Interviewer: What surface does the binder cover?

Designer: A mostly helical face of a DUF7344 domain-containing protein from Halobacteriales: a hydrophobic patch with arginines along its edges. The effects I describe come from predicted structures, and real binding may differ.

Interviewer: The target sequence is: MSGDERGAGEFELLVREQESVTSVDDVLRRSDGCSVETIMDVLGHRRRRYVLYHLREHDTAVAESLADHIAERERDGSTVTPDPARRERLRTELLHTHLPKLDDAGAITFERTGEFVEYDASETLELFVELAARAEE

The starting binder is: SKEIEKEFEEIEEELEELLEEAEEQLEEDPGSEDLANIVDFIQFLIKVVREVLKIMSEFSKKALRLIIKILRALVKMIRKKLQ

Predicted complex (target, then binder):
């Protein structure tokens, strides 16, 4: 039982909101190395969120299957035949923008030669991905 | 606790203010993908806050306070981007 230090720690946690980004990063560093900037980089785009929702459930994917999944999700139940040019633009965007950002943030491992993707989120990021999935279902 | 719940409600109010501001800026520059993404992210965060409020009992007080700190930092980062 380690409750004696909570009083002093609570005071320090309440002290300065304007310094909160640095202070929060210190707290997160002690926990699992995630930063607030990482959370924004990862979850700040709808398509990156859709990638993570899929990978949380399936652990691995190839970029083409992610593009198919996201295209289906963006269709929102429509039976209209998919535009092949739109799907190719989505795949290109994944390969050149979203998957590299997720890899740089440590949320996935992206192997470029095989276009293979594996889920790799830290504990803090995993919490926000789970909240994100529940909030957007 | 009522104290923690109130902090999430305050964050929701701040996000709603930021959403209005971001939407006004987007109206002035409708082609901005950056502003469109900021609007989407704010809307997403509002949903997250509401979800946490629904399932507060699933979290320890320590976890809820960490989530609050993260959300407040995100609000601050968004506000800076809109300036």
């Amino acid at each position: 039982m380690s409750g004696d230090e909570r009083g002093a720690g609570e005071f320090e946690l309440l002290v300065r909101e304007q310094e909160s980004v640095t202070s929060v990063d210190d707290v997160l560093r002690r926990s699992d190395g995630c930063s607030v900037e990482t959370i924004m980089d990862v979850l700040g785009h709808r398509r990156r969120r859709y990638v993570l929702y899929h990978l949380r459930e399936h652990d691995t994917a190839v970029a083409e299957s992610l593009a198919d999944h996201i295209a289906e999700r963006e269709r929102d139940g429509s039976t209209v035949t998919p535009d092949p040019a739109r799907r190719e633009r989505l795949r290109t965007e994944l390969l050149h923008t979203h998957l590299p950002k997720l890899d740089d943030a440590g949320a996935i491992t992206f192997e470029r030669t095989g276009e293979f993707v594996e889920y790799d989120a830290s504990e803090t990021l995993e919490l926000f991905v789970e909240l994100a999935a529940r909030a957007e279902e | 606790s009522k104290e923690i719940e109130k902090e999430f409600e305050e964050i929701e109010e701040e996000l709603e203010e930021l959403l209005e501001e971001a939407e006004e800026q987007l109206e002035e520059d409708p082609g901005s993908e950056d502003l469109a993404n900021i609007v989407d992210f704010i809307q997403f965060l509002i949903k997250v806050v509401r979800e946490v409020l629904k399932i507060m009992s699933e979290f320890s007080k320590k976890a809820l306070r960490l989530i609050i700190k993260i959300l407040r930092a995100l609000v601050k980062m968004i506000r800076k981007k809109l300036q």

Each candidate mutates the incumbent, the best binder so far. What is the predicted effect of D40A, F44D, F59Y and I67L on binding?

Designer: Strongly negative. No reliable pose emerges. In the binder's second helix, D40 had formed salt bridges with target R46 and R49, and F44 had lain against target L43, R49, A132 and E136. Losing those bridges while placing an acid near E136 may be responsible.

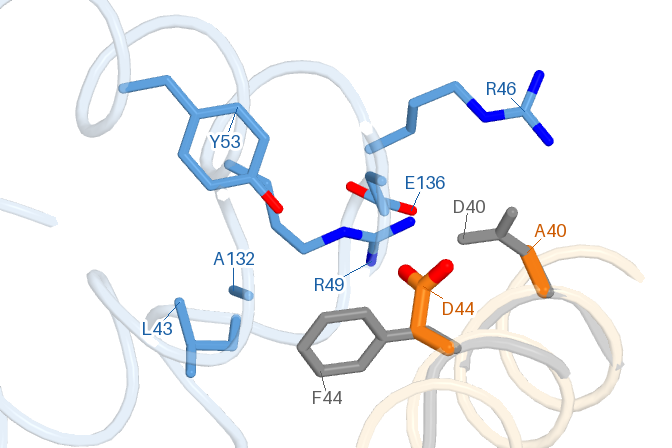
F44D and D40A on the earlier pose near target R46, R49 and E136, with old side chains gray, new ones orange and target residues blue. Only one of the repeated predictions is pictured each time, with dashes for its possible hydrogen bonds; the discussion ignores those that don't recur across predictions.

Interviewer: Describe the expected consequence of V52S, R65H, L74Y and K81R.

Designer: A decline. Serine scarcely reaches target L131, which valine covered, and R81 only grazes target M40. In the third helix, Y74 gains a hydrogen bond to the target's I39 backbone, but that apparently cannot offset the thinner packing.

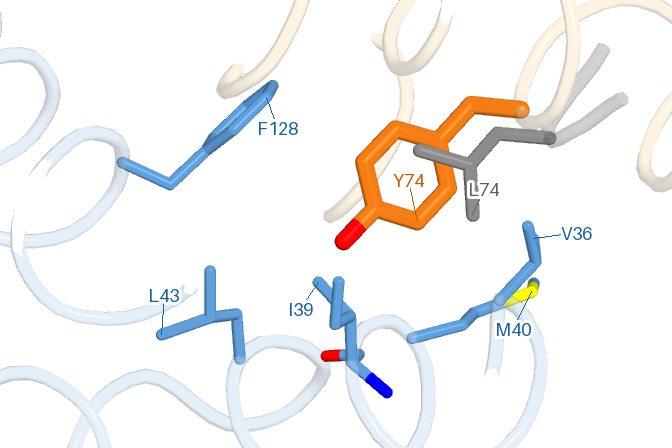
L74Y beside target V36, I39, M40 and F128.

Interviewer: Can L66M, L74F, K76R and K81M be regarded as beneficial?

Designer: No, they look inconsequential in the prediction. F74 extends leucine's contact with target V36 to I39 and M40, and M66 reaches target L28. Binder F59 and I67 lose contacts, perhaps cancelling those gains.

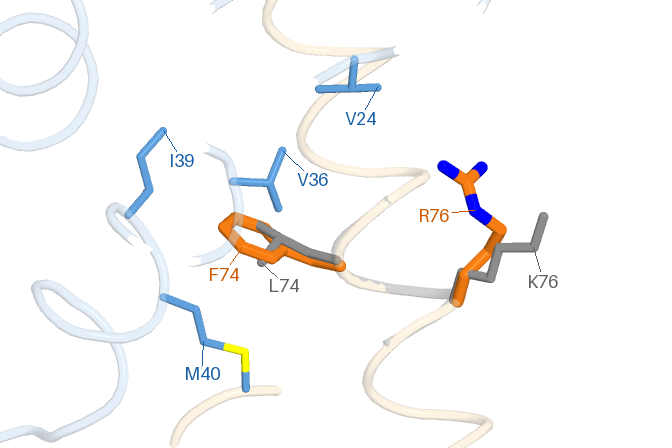
L74F and K76R near target V36, I39 and M40, with the old binder overlaid on the new pose.

Interviewer: What is the modelled effect of F41Y, I55D, L71E and A73F?

Designer: Negative. Y41 loses target M40, D55 leaves target R134, and F73 keeps target V36 but loses V21. Two hydrophobic residues become acids with no steady partner, which probably suits this oily surface poorly.

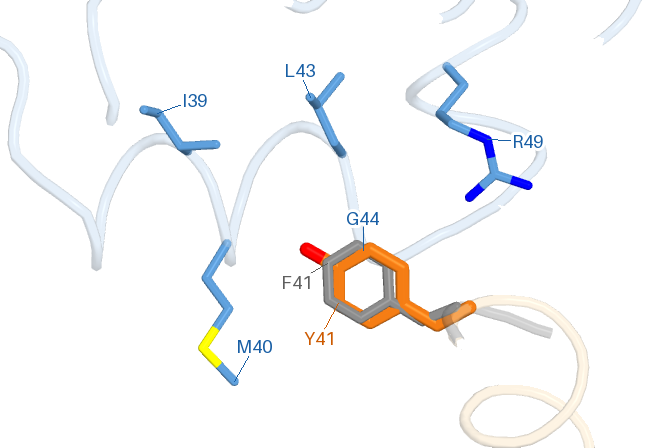
F41Y beside target M40, L43 and G44.

Interviewer: And the predicted consequence of L66K with I70V?

Designer: Essentially none. K66 gains a hydrogen bond to target T124, while the shorter V70 keeps target F128 and gives up L28. The starting design remains the incumbent.

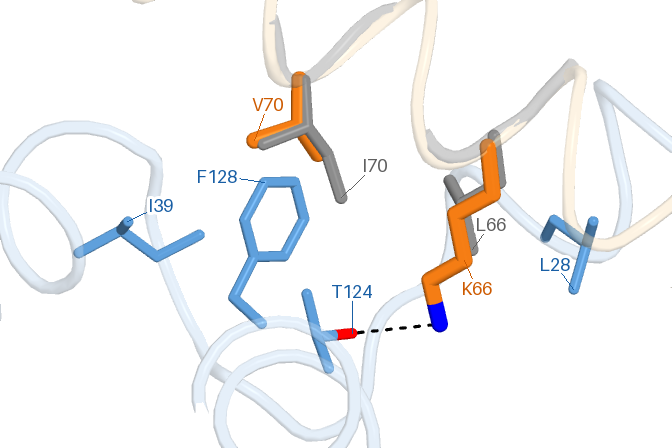
I70V and L66K near target L28, T124 and F128, with the old binder overlaid on the new pose.

Interviewer: Are D40Y, F41W, V48I and I55F expected to help?

Designer: No, they are highly detrimental. Tyrosine rests against target R46 but cannot replace aspartate's salt bridges. W41 loses target L43, F55 only brushes target R134, and the pose shifts, possibly to accommodate the extra bulk.

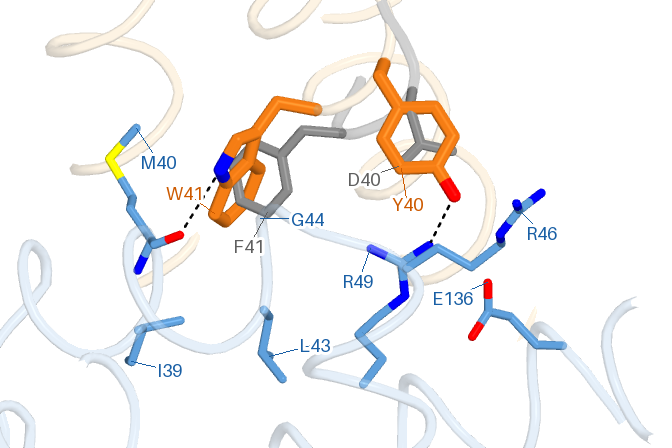
F41W and D40Y near target M40, G44, R46 and R49.

Interviewer: What do D40S and E58L do to predicted binding?

Designer: The effect is negative. Serine hydrogen-bonds to target R49, but the bridges to R46 and R49 go, as does binder E58's bridge to target R134. Charge pairing seems to matter, though the two losses cannot be separated.

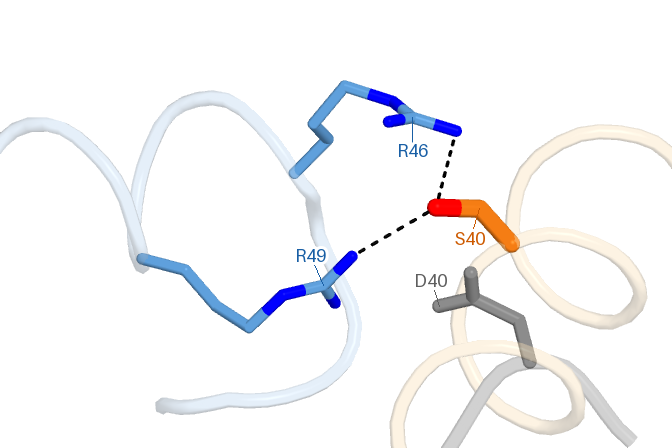
D40S beside target R46 and R49.

Interviewer: Describe the computed consequence of I70L and A73L.

Designer: Little or none. L70 trades target L28 for V36 and keeps F128, while L73 holds target V36 but loses V21. Binder F59 and I67 also leave target L127, so that contact appears dispensable here.

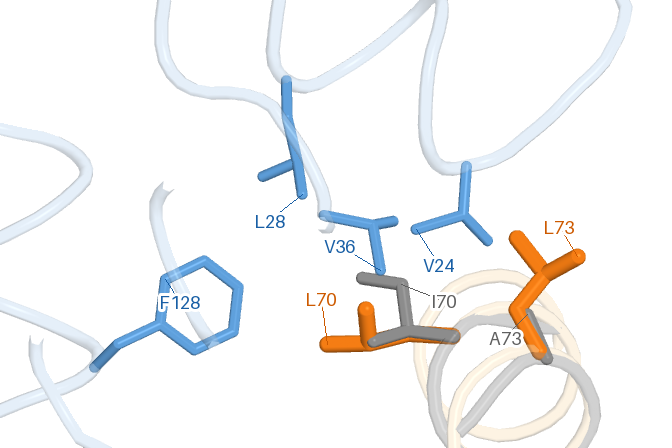
I70L and A73L near target L28, V36 and F128, with the old binder overlaid on the new pose.

Interviewer: Does the prediction count E51R, L66R, I70V and K81M as beneficial?

Designer: No, as inconsequential. R51 puts a positive charge beside target R134, where glutamate formed a salt bridge, but it pairs with target E137, which may compensate. The pose shifts, R66 meets target L28, and M81 has no steady partner.

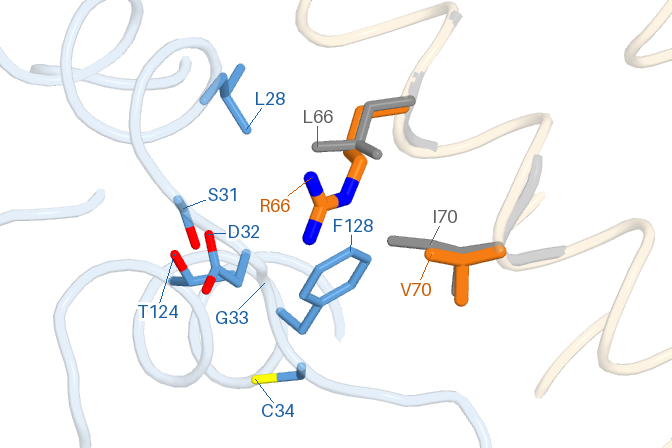
L66R and I70V near target L28 and F128, with the old binder overlaid on the new pose.

Interviewer: What is the predicted effect of I38L, E51L, I70V and L74F?

Designer: Positive, and this candidate becomes the incumbent. L51 gives up the salt bridge but still lies against target R134 and A135; arginine's hydrocarbon stem can suit a leucine. F74 spans target V36, I39 and M40, V70 holds target F128, and L38 makes no steady contact. F74 and V70 both appeared in neutral candidates, so the gain may depend on the combination.

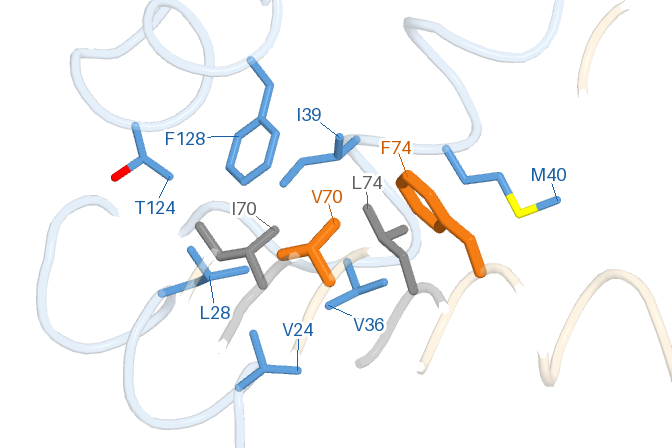
I70V and L74F among target V36, I39, M40 and F128.

Interviewer: What consequence is expected from F44G and V48I?

Designer: Virtually none. Glycine abandons target R49, A132 and E136, and binder D40 loses its bridge to target R46. However, I48 reaches target A132, and binder L71 and F74 gain target F128, perhaps making up the difference.

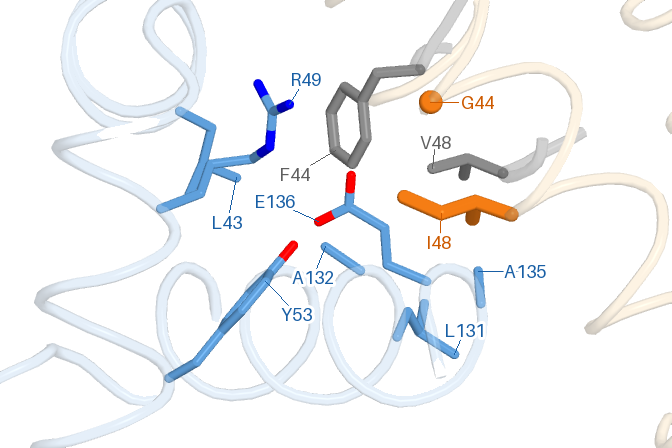
V48I and F44G near target R49, L131, A132 and E136.

Interviewer: Can D40W, F41L, V48A and K81L be considered beneficial?

Designer: No, they are predicted to be very detrimental. W40 contacts target L43 and R49 without any charge pairing. L41 retains only target M40, A48 loses target A135, and the pose shifts. The second helix seems to lose both electrostatic and hydrophobic support.

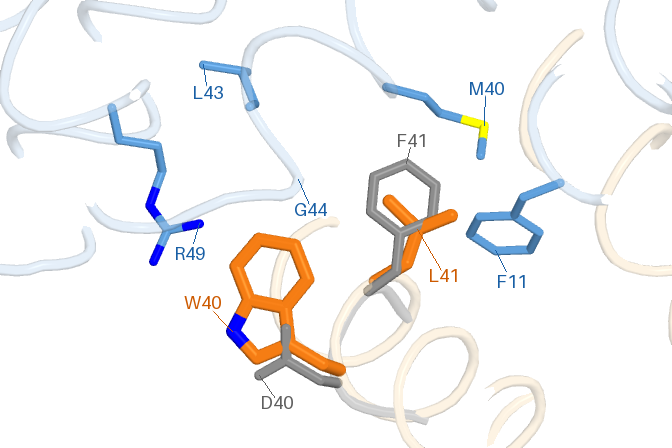
F41L and D40W near target M40, L43 and R49, with the old binder overlaid on the new pose.

Interviewer: What is the modelled effect of E58N, S60T, F74Y and M77K?

Designer: Negative. N58 drops the bridge to target R134. In a shifted pose, Y74 hydrogen-bonds to the target backbone at I39 and M40 but stops packing against V36 and I39. Satisfying its hydroxyl may pull the ring from its hydrophobic seat.

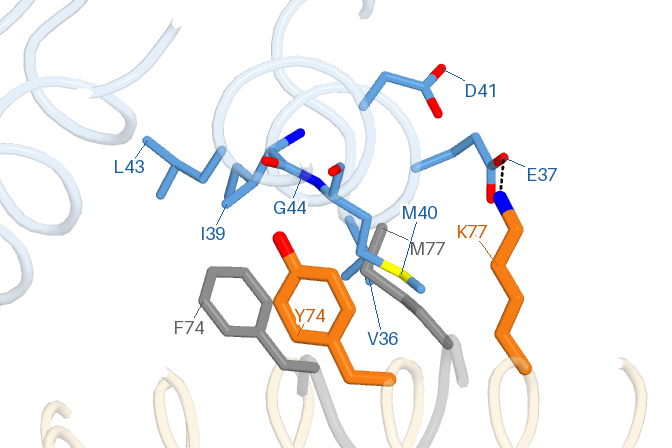
F74Y and M77K near target V36, E37, I39 and M40.

Interviewer: And the predicted consequence of E58D with L66Y?

Designer: None to speak of. D58 also loses the bridge to target R134, but the pose moves and Y66 adds target F128 and a hydrogen bond to the target's C34 backbone. That bridge therefore looks replaceable.

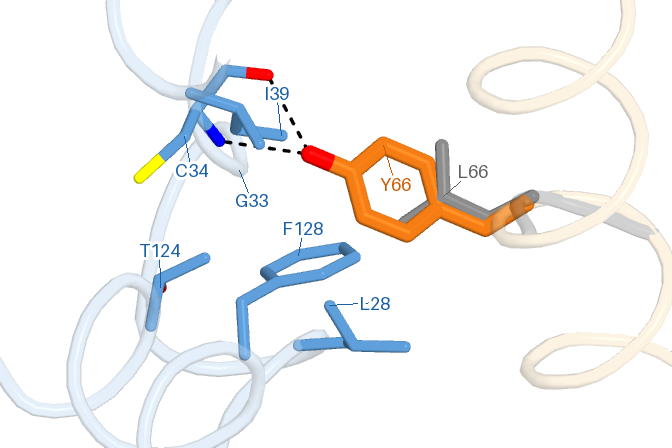
L66Y near target L28, C34 and F128, with the old binder overlaid on the new pose.

Interviewer: Are D40W, F41G, F59W and M77F expected to benefit binding?

Designer: No, they are severely detrimental. Neither W40 nor G41 keeps a steady contact, leaving target R46 and R49 without their acid and M40, L43 and G44 without their ring. W59, in the binder's loop, gains packing against target L127 and L131, evidently too little to compensate.

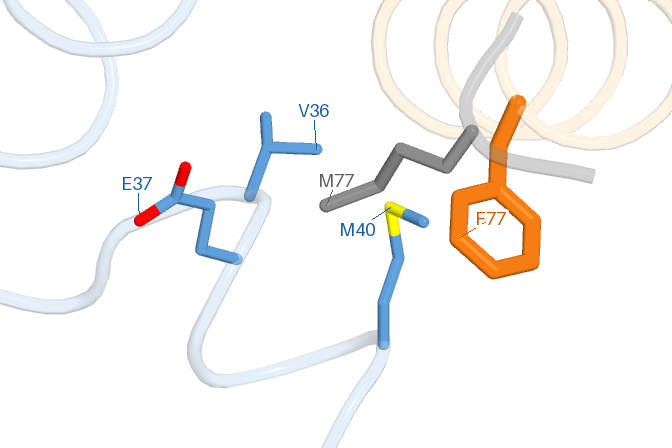
M77F beside target V36, E37 and M40.

Interviewer: What is the predicted effect of F44M and K69A?

Designer: Positive, making this the incumbent. M44 keeps phenylalanine's partners, target R49, A132 and E136, and its flexibility may ease the fit. A69 exchanges lysine's contacts with target V21 and V24 for F11. Binder L71 and F74 gain target F128, but they did so in a neutral candidate too, so the contacts leave the improvement partly unexplained.

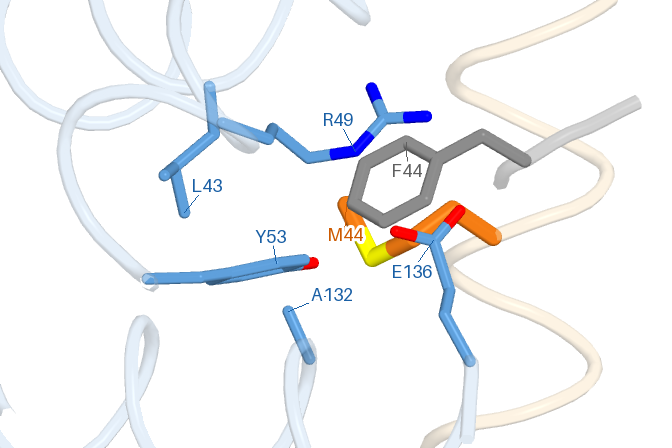
F44M near target R49, A132 and E136.

Interviewer: Describe the expected consequence of K47W, L66F, F74Y and K76T.

Designer: A decline. W47 and F66 gain packing, the latter from target V15 to L127. But Y74 keeps only target M40, losing V36, I39 and F128, and T76 loses lysine's contacts with target E19 and V21. Those central losses may outweigh the peripheral gains.

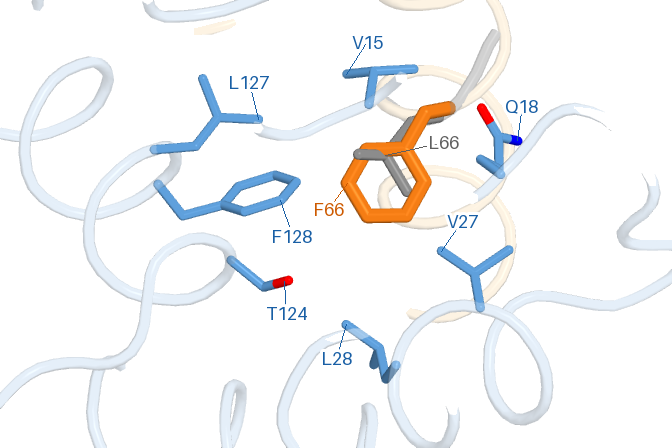
L66F among target V15, V27, L28, T124 and L127, with the old binder overlaid on the new pose.

Interviewer: Which design is best overall?

Designer: The one carrying I38L, F44M, E51L, K69A, I70V and L74F. It has a confidently predicted interface and is expected to bind better than the start.

Its sequence is: SKEIEKEFEEIEEELEELLEEAEEQLEEDPGSEDLANLVDFIQMLIKVVRLVLKIMSEFSKKALRLIIAVLRAFVKMIRKKLQ

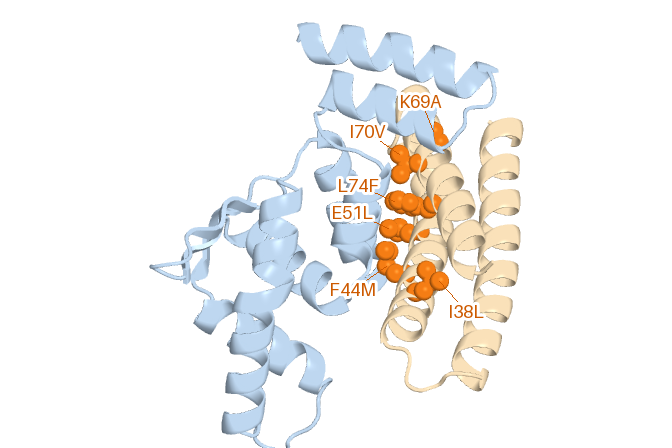
The final complex, with the target pale blue, the binder pale orange and mutated side chains as orange spheres.

Interviewer: So what does this target want from a binder?

Designer: The predictions favor aspartate at binder position 40, facing target R46 and R49, and phenylalanine at 41, over target M40, L43 and G44. Every candidate replacing either fares worse, though always alongside other mutations.

They also favor hydrophobic cover: V48 and V52 on target L131, L51 on R134 and A135, I67, V70 and L71 around F128, and F74 and M77 by M40. Binder position 44 does well with methionine, 69 with alanine, and 66 accepts varied side chains. They disfavor losing the acid at 40, adding polar residues over the hydrophobic patch, and tyrosine at 74, which appears only in declining candidates.